The target is a KTSC domain-containing protein from Flavobacterium sp.

Target sequence: MKIFYTLLLLFLISNNSYSQNNCDQLPYSFSSYNEALKLVGNAKFSFVDYLNTSKSTVIQGAKYYSCDNKSGFMIIGVNNQRYIHQGVPINVWNNFKTAGSFGSFYNIYIKNNYQLSLK

Starting nanobody, numbered sequentially like the target: QVQLVESGGGSVQAGGSLRLSCAASGSTSGIKQIGWYRQAPGKQRELVAAIFLGLGTKYADFVKGRFTISRDNAKNTVYLQMNSLKPEDTAVYYCKAATPAGADSDYAYEYWGQGTQVTVSS

A model of the two together, with the target as the first chain:
């Protein structure tokens, strides 16, 4: 019961507290990582998904944000740092969620292969 | 341990073609990713093309359509066919392979070749 109230309150506050940006209004390229984290984190996406990484020693959560259900942004915690990836195909995300090792999958398939586009 | 040896680099005129080869040896059965990266002077190393075992291939946006990555499993060799070369393709091209550090490890090993120079003159 407390979790539902917290999620509802946060959801309502989020909808009221930011300038409205749908995901189709996001720029293709960003001026910085911090700008991308802010804009992607505050935008409205048609598909948002979360990976529970409690079994991993190095991966500290991952969220996937897609506007078209084909590709998207991924925000991931790695060794107490946040990273954002762009243009991650939904099949890569789906395989990541079922990987035997999240760290190994990330380092092989995602890291350095889906870089944020910077101006 | 995995050893990677690149070959096939050289100088060509703009519009020309080159074929790069990357021969892999050693403990190659664990390779999950193998592909090509490049680094021009003063620039960061960037992906060109890679084969992801079980997930297909990826090409960087700037090279898609001009380059083709392929693999000969019998020879443990990966190729990059480079067509319609441009002066901006001038770089050192590196072969890279990645393996999991272990079945349940969150770490991966990366192996890099020494690089092969590609120079495209106008």
């Amino acid at each position: 019961m407390k979790i539902f109230y917290t999620l509802l309150l946060l959801f309502l506050i989020s909808n009221n507290s930011y300038s409205q940006n749908n995901c189709d209004q996001l720029p293709y390229s960003f001026s910085s990582y911090n700008e991308a984290l802010k804009l992607v984190g505050n935008a409205k996406f048609s598909f948002v998904d979360y990976l529970n990484t409690s079994k991993s020693t190095v991966i500290q959560g991952a969220k996937y944000y897609s506007c078209d259900n084909k590709s998207g942004f991924m925000i991931i915690g790695v060794n107490n740092q946040r990273y954002i990836h762009q243009g991650v195909p939904i099949n890569v995300w789906n395989n990541f969620k079922t990987a035997g090792s999240f760290g190994s999958f990330y380092n092989i398939y995602i890291k350095n292969n889906y870089q944020l586009s910077l101006k | 341990q995995v050893q990677l040896v690149e070959s096939g680099g050289g100088s060509v005129q703009a519009g020309g073609s080159l074929r790069l080869s990357c021969a892999a040896s050693g403990s190659t059965s664990g390779i999950k990713q193998i592909g090509w990266y490049r680094q021009a002077p003063g620039k960061q190393r960037e992906l060109v093309a890679a084969i992801f075992l079980g997930l297909g291939t990826k090409y960087a946006d700037f090279v898609k359509g001009r380059f083709t990555i392929s693999r000969d499993n019998a020879k443990n060799t990966v190729y990059l066919q480079m067509n319609s070369l441009k002066p901006e393709d001038t770089a050192v091209y590196y072969c890279k392979a990645a393996t999991p550090a272990g079945a349940d490890s969150d770490y991966a090993y990366e192996y890099w070749g020494q690089g092969t120079q590609v120079t495209v003159s106008s």

The structures and binding effects described here, however plausible, were computed rather than measured.

## Trial 1: K58R

The predicted interaction with the target benefited from K58R. The starting nanobody had no reliable docking position, but the variant did, with R58 in CDR2 hydrogen-bonding to the backbone of target N113 and lying against target Y114. Arginine's flat guanidinium group suits both jobs, which may explain its advantage over lysine. This became the working design.

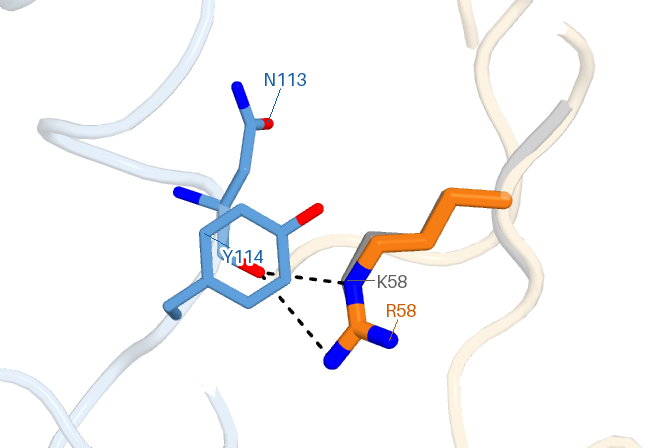
K58R near target N113 and Y114, with the old side chain gray, the new one orange and target residues blue. In every panel, a dashed line is a polar contact in that particular model; some don't hold up in repeat predictions, and the text doesn't count them.

## Trial 2: L55F

With L55F installed, the nanobody was predicted to be an inferior binder. L55 in CDR2 had rested against N95, F105 and Y109 on a helical part of the target. The variant could not be placed reliably, so there were no new contacts to explain the decline. L55 stayed.

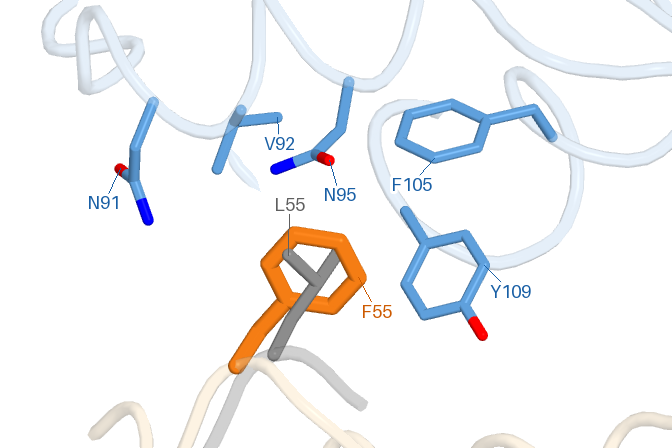
L55F beside target V92, N95, F105 and Y109.

## Trial 3: L55V/S105N

The computed consequence of L55V/S105N was greatly weakened binding. The model lost its dependable pose, in which the backbone of CDR3's S105 had bonded to target S101. The shorter valine may have fallen short of the aromatic patch that L55 reached, but the two substitutions could not be judged separately. Neither was kept.

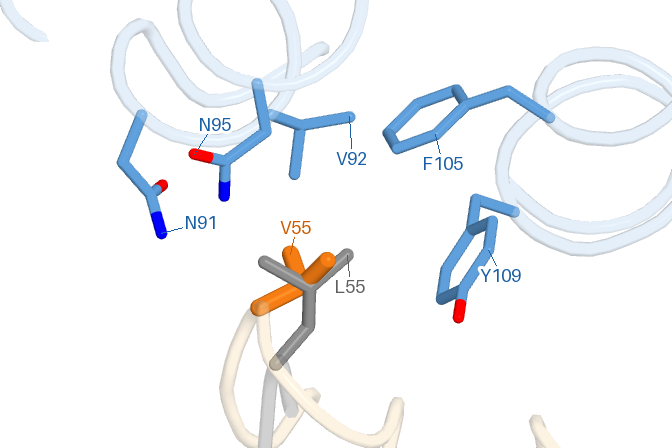
L55V beside target N95, F105 and Y109.

## Trial 4: E110K

Next came E110K, which hurt predicted binding. E110 in CDR3 had hydrogen-bonded to target N112, and with lysine there the docking became uncertain. The charge reversal removed a hydrogen-bond acceptor and probably put a positive charge near target K111. The working design kept its glutamate.

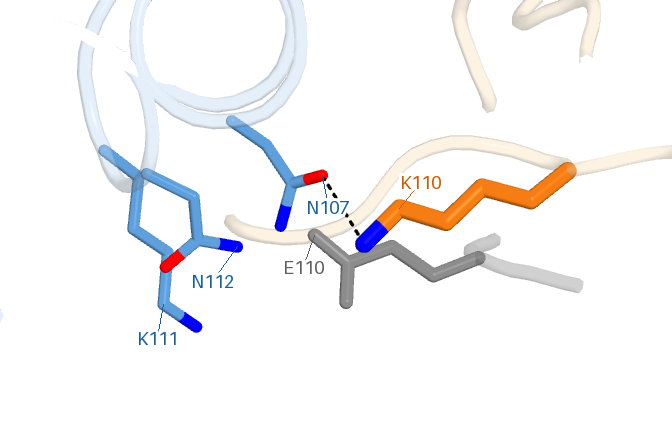
E110K near target N107, K111 and N112.

## Trial 5: D106G/Y107S

D106G/Y107S sent predicted binding far below that of the working design. D106 in CDR3 had hydrogen-bonded to target S56 and S101 and to the backbones of target V58, G103 and S104. Both it and binder Y107 had also leaned on V58.

Removing the carboxylate and the aromatic ring together plausibly stripped the loop of an anchor, and no convincing pose remained. Both substitutions were discarded.

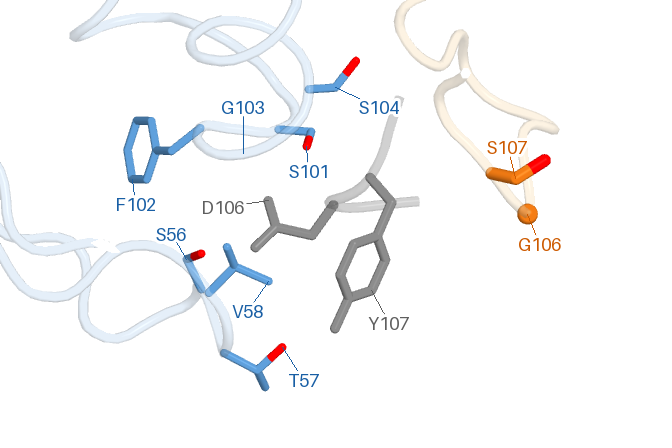
D106G/Y107S laid onto the earlier design's pose, near target S56, V58, S101 and G103.

## Trial 6: R58N/K96L

The modelled interaction gained from R58N/K96L. N58 stayed against target Y114 but gave up arginine's bond to the target N113 backbone. At the base of CDR3, L96 only grazed target N112, as lysine had. Elsewhere, binder E110 gained a salt bridge to target K111, while binder D106 lost its bond to the target V58 backbone.

The salt bridge may have helped, but the contacts did not show which substitution was responsible. Both were carried forward.

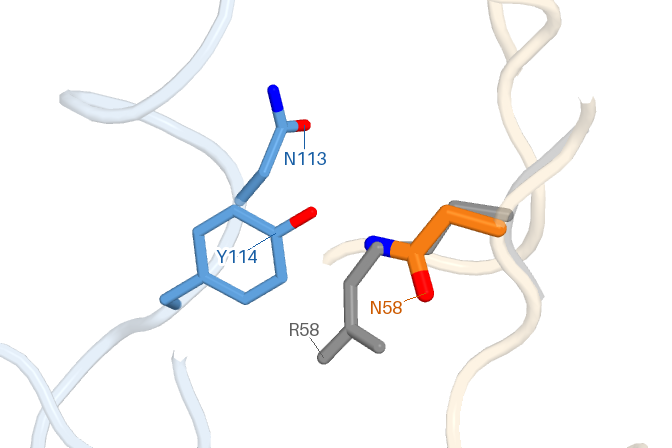
R58N beside target N113 and Y114.

## Trial 7: G54K/D106E

With G54K/D106E in place, the nanobody was expected to be a superior binder. Position 54 in CDR2 made no lasting target contact as either residue. E106 preserved the hydrogen bonds to target S56 and the backbones of target T57, G103 and S104, and stayed against V58 and G103. It lost the bonds to target S101 and N107 but now also nestled against S56.

Glutamate's extra methylene may have fitted this polar site better, although G54K could have contributed indirectly. Both joined the working design.

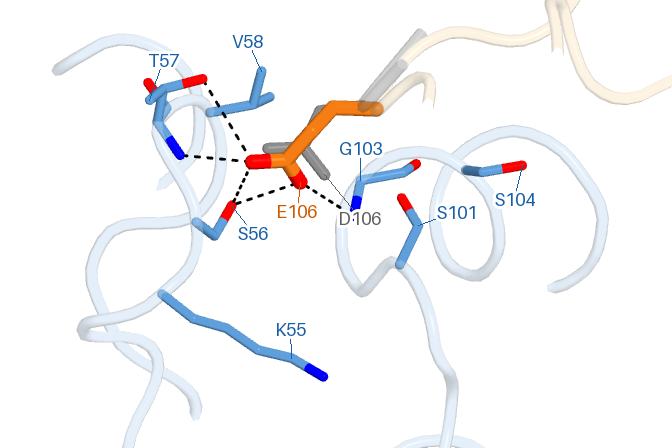
D106E among target S56, T57, V58, S101, G103 and S104.

## Trial 8: L55F/N58R/T99M

The predicted consequence of L55F/N58R/T99M was strengthened binding. F55 retained leucine's contacts with target N95, F105 and Y109 and also reached target V92. R58 restored the bond to the target N113 backbone, and binder K54 settled against target Y109. M99 in CDR3, like threonine, only skimmed target I108.

L55F alone had fared worse in trial 2, so its value apparently depended on the surrounding sequence, or its companions outweighed a cost. All three substitutions were kept.

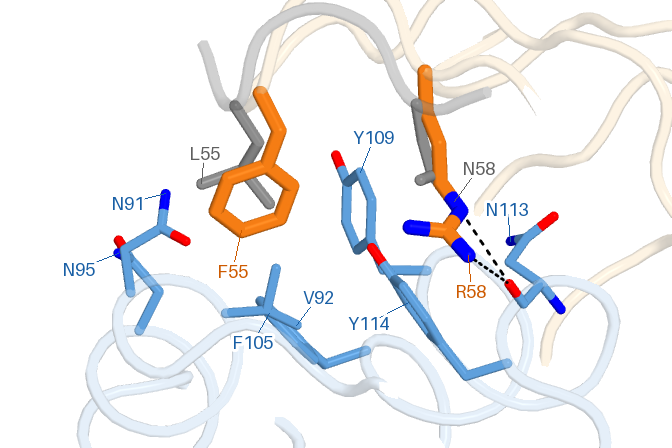
L55F and N58R with target V92, N95, F105, Y109, N113 and Y114.

## Trial 9: L53D

Then came L53D, which helped predicted binding. L53 in CDR2 had hardly reached target Y109, whereas D53 lay against it and formed a hydrogen bond. Tyrosine offers a hydroxyl as well as a ring, and a carboxylate can accept a bond from it where leucine cannot. That likely explained the gain, and D53 entered the working design.

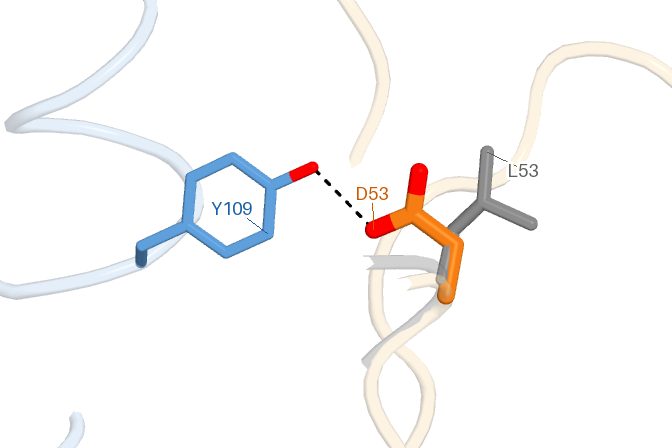
L53D beside target Y109.

## Trial 10: A103P

A103P left computed binding about level with the working design. Neither residue at this CDR3 position engaged the target consistently, which probably explained the tolerance for proline. Binder L96, by now resting against target N112, lost that contact at no evident cost. A103 was retained.

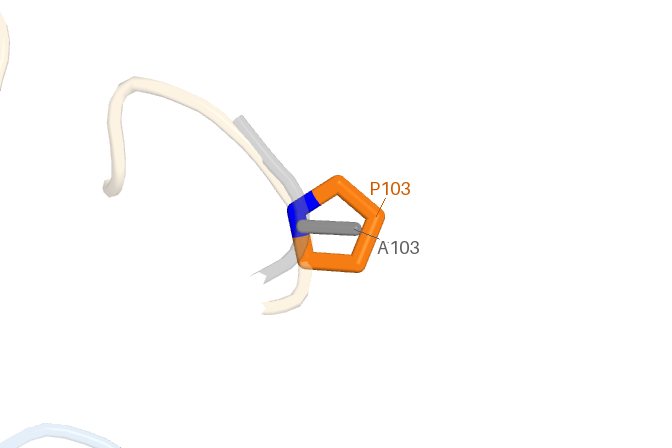
A103P, with no target residue close enough to draw.

## Trial 11: L96F/S105P

The predicted interaction suffered with L96F/S105P. F96 only brushed target N112, while P105 preserved the backbone bond to target S101. Binder Q33 and Y37 gained hydrogen bonds to target N113 and the N112 backbone, respectively. However, framework L47 lost its contacts with target N113 and Q115, and binder E106 lost its backbone bond to target S104.

Either the bulkier ring or the rigid proline may have shifted the fit. Neither was adopted.

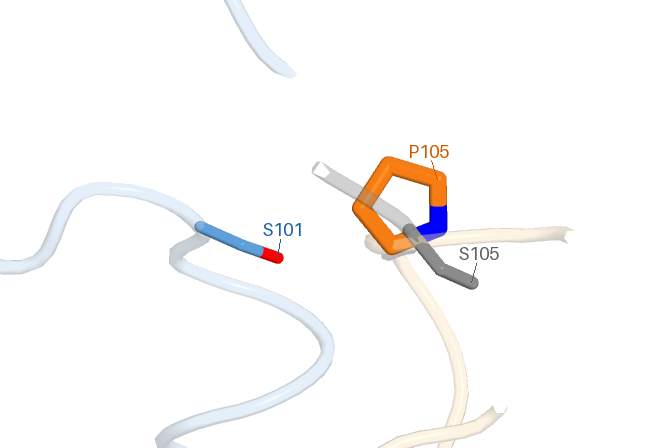
S105P beside target S101.

## Trial 12: S105L

With S105L installed, the nanobody was modelled as a roughly equivalent binder. The bond to target S101 survived, presumably because it used the binder's backbone. Binder E106 again lost its backbone bond to target S104, suggesting that this loss alone did not explain trial 11. The working design kept S105.

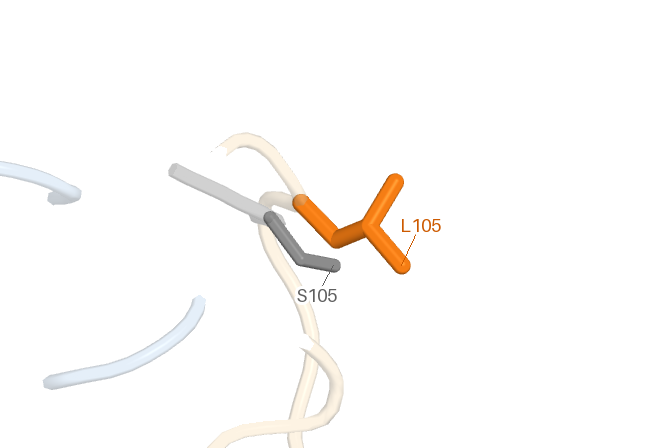
S105L, with no target residue near enough to be shown.

## Trial 13: D53T/M99I

The expected consequence of D53T/M99I was weakened binding. T53 still hydrogen-bonded to target Y109 but no longer lay against it, and I99 remained at the fringe of target I108. Binder K54 picked up target F105, while binder K32 slipped off Y109 and L96 off target N112.

A looser hold on Y109 was a plausible cause, though M99I could not be excluded. Both were dropped.

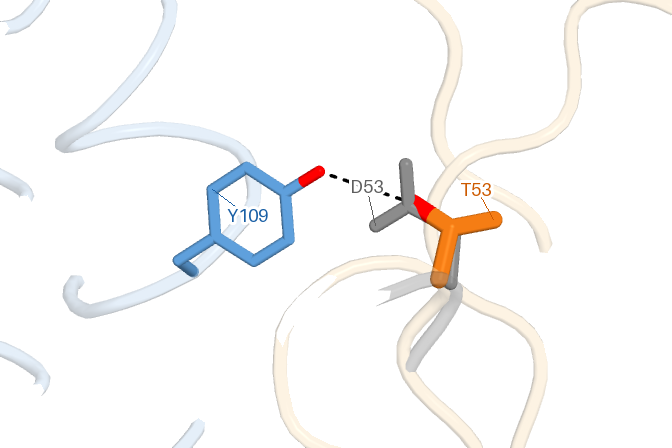
D53T beside target Y109.

## Trial 14: K54G/R58N

Next was K54G/R58N, which hurt modelled binding. G54 lost lysine's contact with target Y109, and neighbouring D53 lost its hold there too. N58 stayed against target Y114 but bonded to it instead of the N113 backbone. Binder L47 lost its backbone bond to target Q115, while binder Q33 and A108 gained contacts with target Y109 and N107, respectively.

R58N had been part of an improvement in trial 6, so disruption around Y109 seemed the likelier cause, though that was not isolated. K54 and R58 stayed.

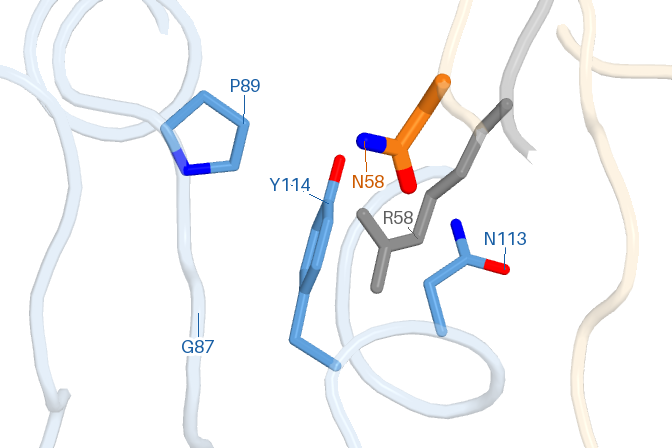
R58N near target G87, P89, N113 and Y114.

## Trial 15: F52I/K54P/S105Y

F52I/K54P/S105Y brought predicted binding sharply down from the working design. In CDR2, I52 still touched target Y109 and N113, but P54 scarcely reached Y109, and D53 traded its side-chain contacts there for a backbone bond. Binder Y105 preserved the bond to target S101, and binder Q33 and Y37 gained the same bonds as in trial 11.

Losing an aromatic ring and constraining CDR2 with proline may together have spoiled the fit around Y109. None of the three was retained.

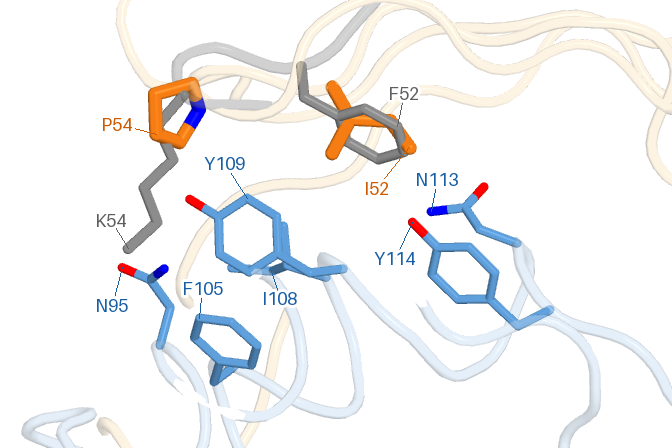
F52I and K54P near target F105, I108, Y109 and N113.

## Trial 16: Q33R/F55L/E106D

The computed interaction suffered with Q33R/F55L/E106D. R33 in CDR1 bonded to the backbone of target I108, which glutamine had only grazed. L55 no longer reached target V92, and D106 regained target S101 but lost the T57 backbone bond and its snug fit against S56. Binder K32, L96 and A98 also lost contact with target Y109, N112 and I108, respectively.

These losses apparently outweighed the new bonds, without singling out one substitution. The working design was unchanged.

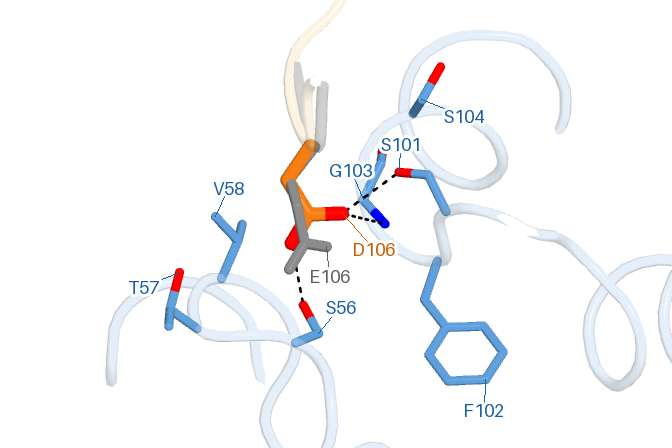
E106D among target S56, T57, V58, S101, G103 and S104.

## What the predictions favor

The best design came from trial 9 and carried L53D/G54K/L55F/K58R/K96L/T99M/D106E. It had a well-defined modelled interface and was predicted to bind far better than the start.

Final sequence: QVQLVESGGGSVQAGGSLRLSCAASGSTSGIKQIGWYRQAPGKQRELVAAIFDKFGTRYADFVKGRFTISRDNAKNTVYLQMNSLKPEDTAVYYCLAAMPAGADSEYAYEYWGQGTQVTVSS

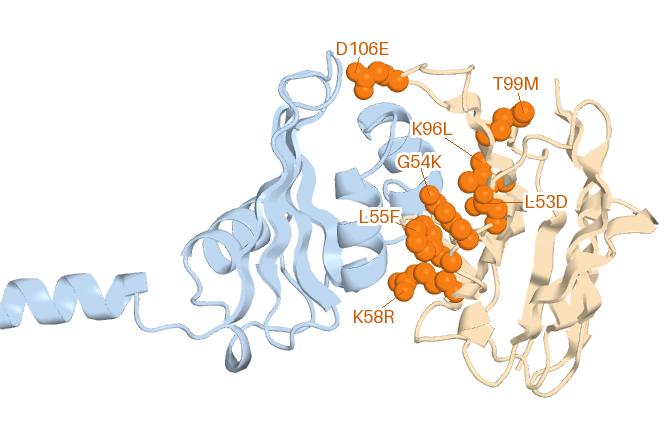
The whole final complex, with the target pale blue, the binder pale orange and side chains that differ from the start as orange spheres.

The predictions favor a CDR2 that surrounds target Y109, with aromatic F52, a hydrogen-bonding aspartate at 53 and a long side chain at 54. A large hydrophobe at binder 55 covers target V92, F105 and Y109, although phenylalanine appeared in an improvement only alongside other changes. Arginine at binder 58 suits target N113 and Y114, while framework Y37, R45 and L47 support the target's N112–Q115 loop.

In CDR3, they favor an acid at 106 for the polar site around target S56 and G103, Y107 against target V58, and E110 facing target K111 and N112. Binder positions 103 and 105 each tolerated a substitution without gain.

They argue against a positive charge at binder 110, stripping 106 and 107 together, and combinations that loosen CDR2's hold on target Y109, even when new hydrogen bonds appear elsewhere.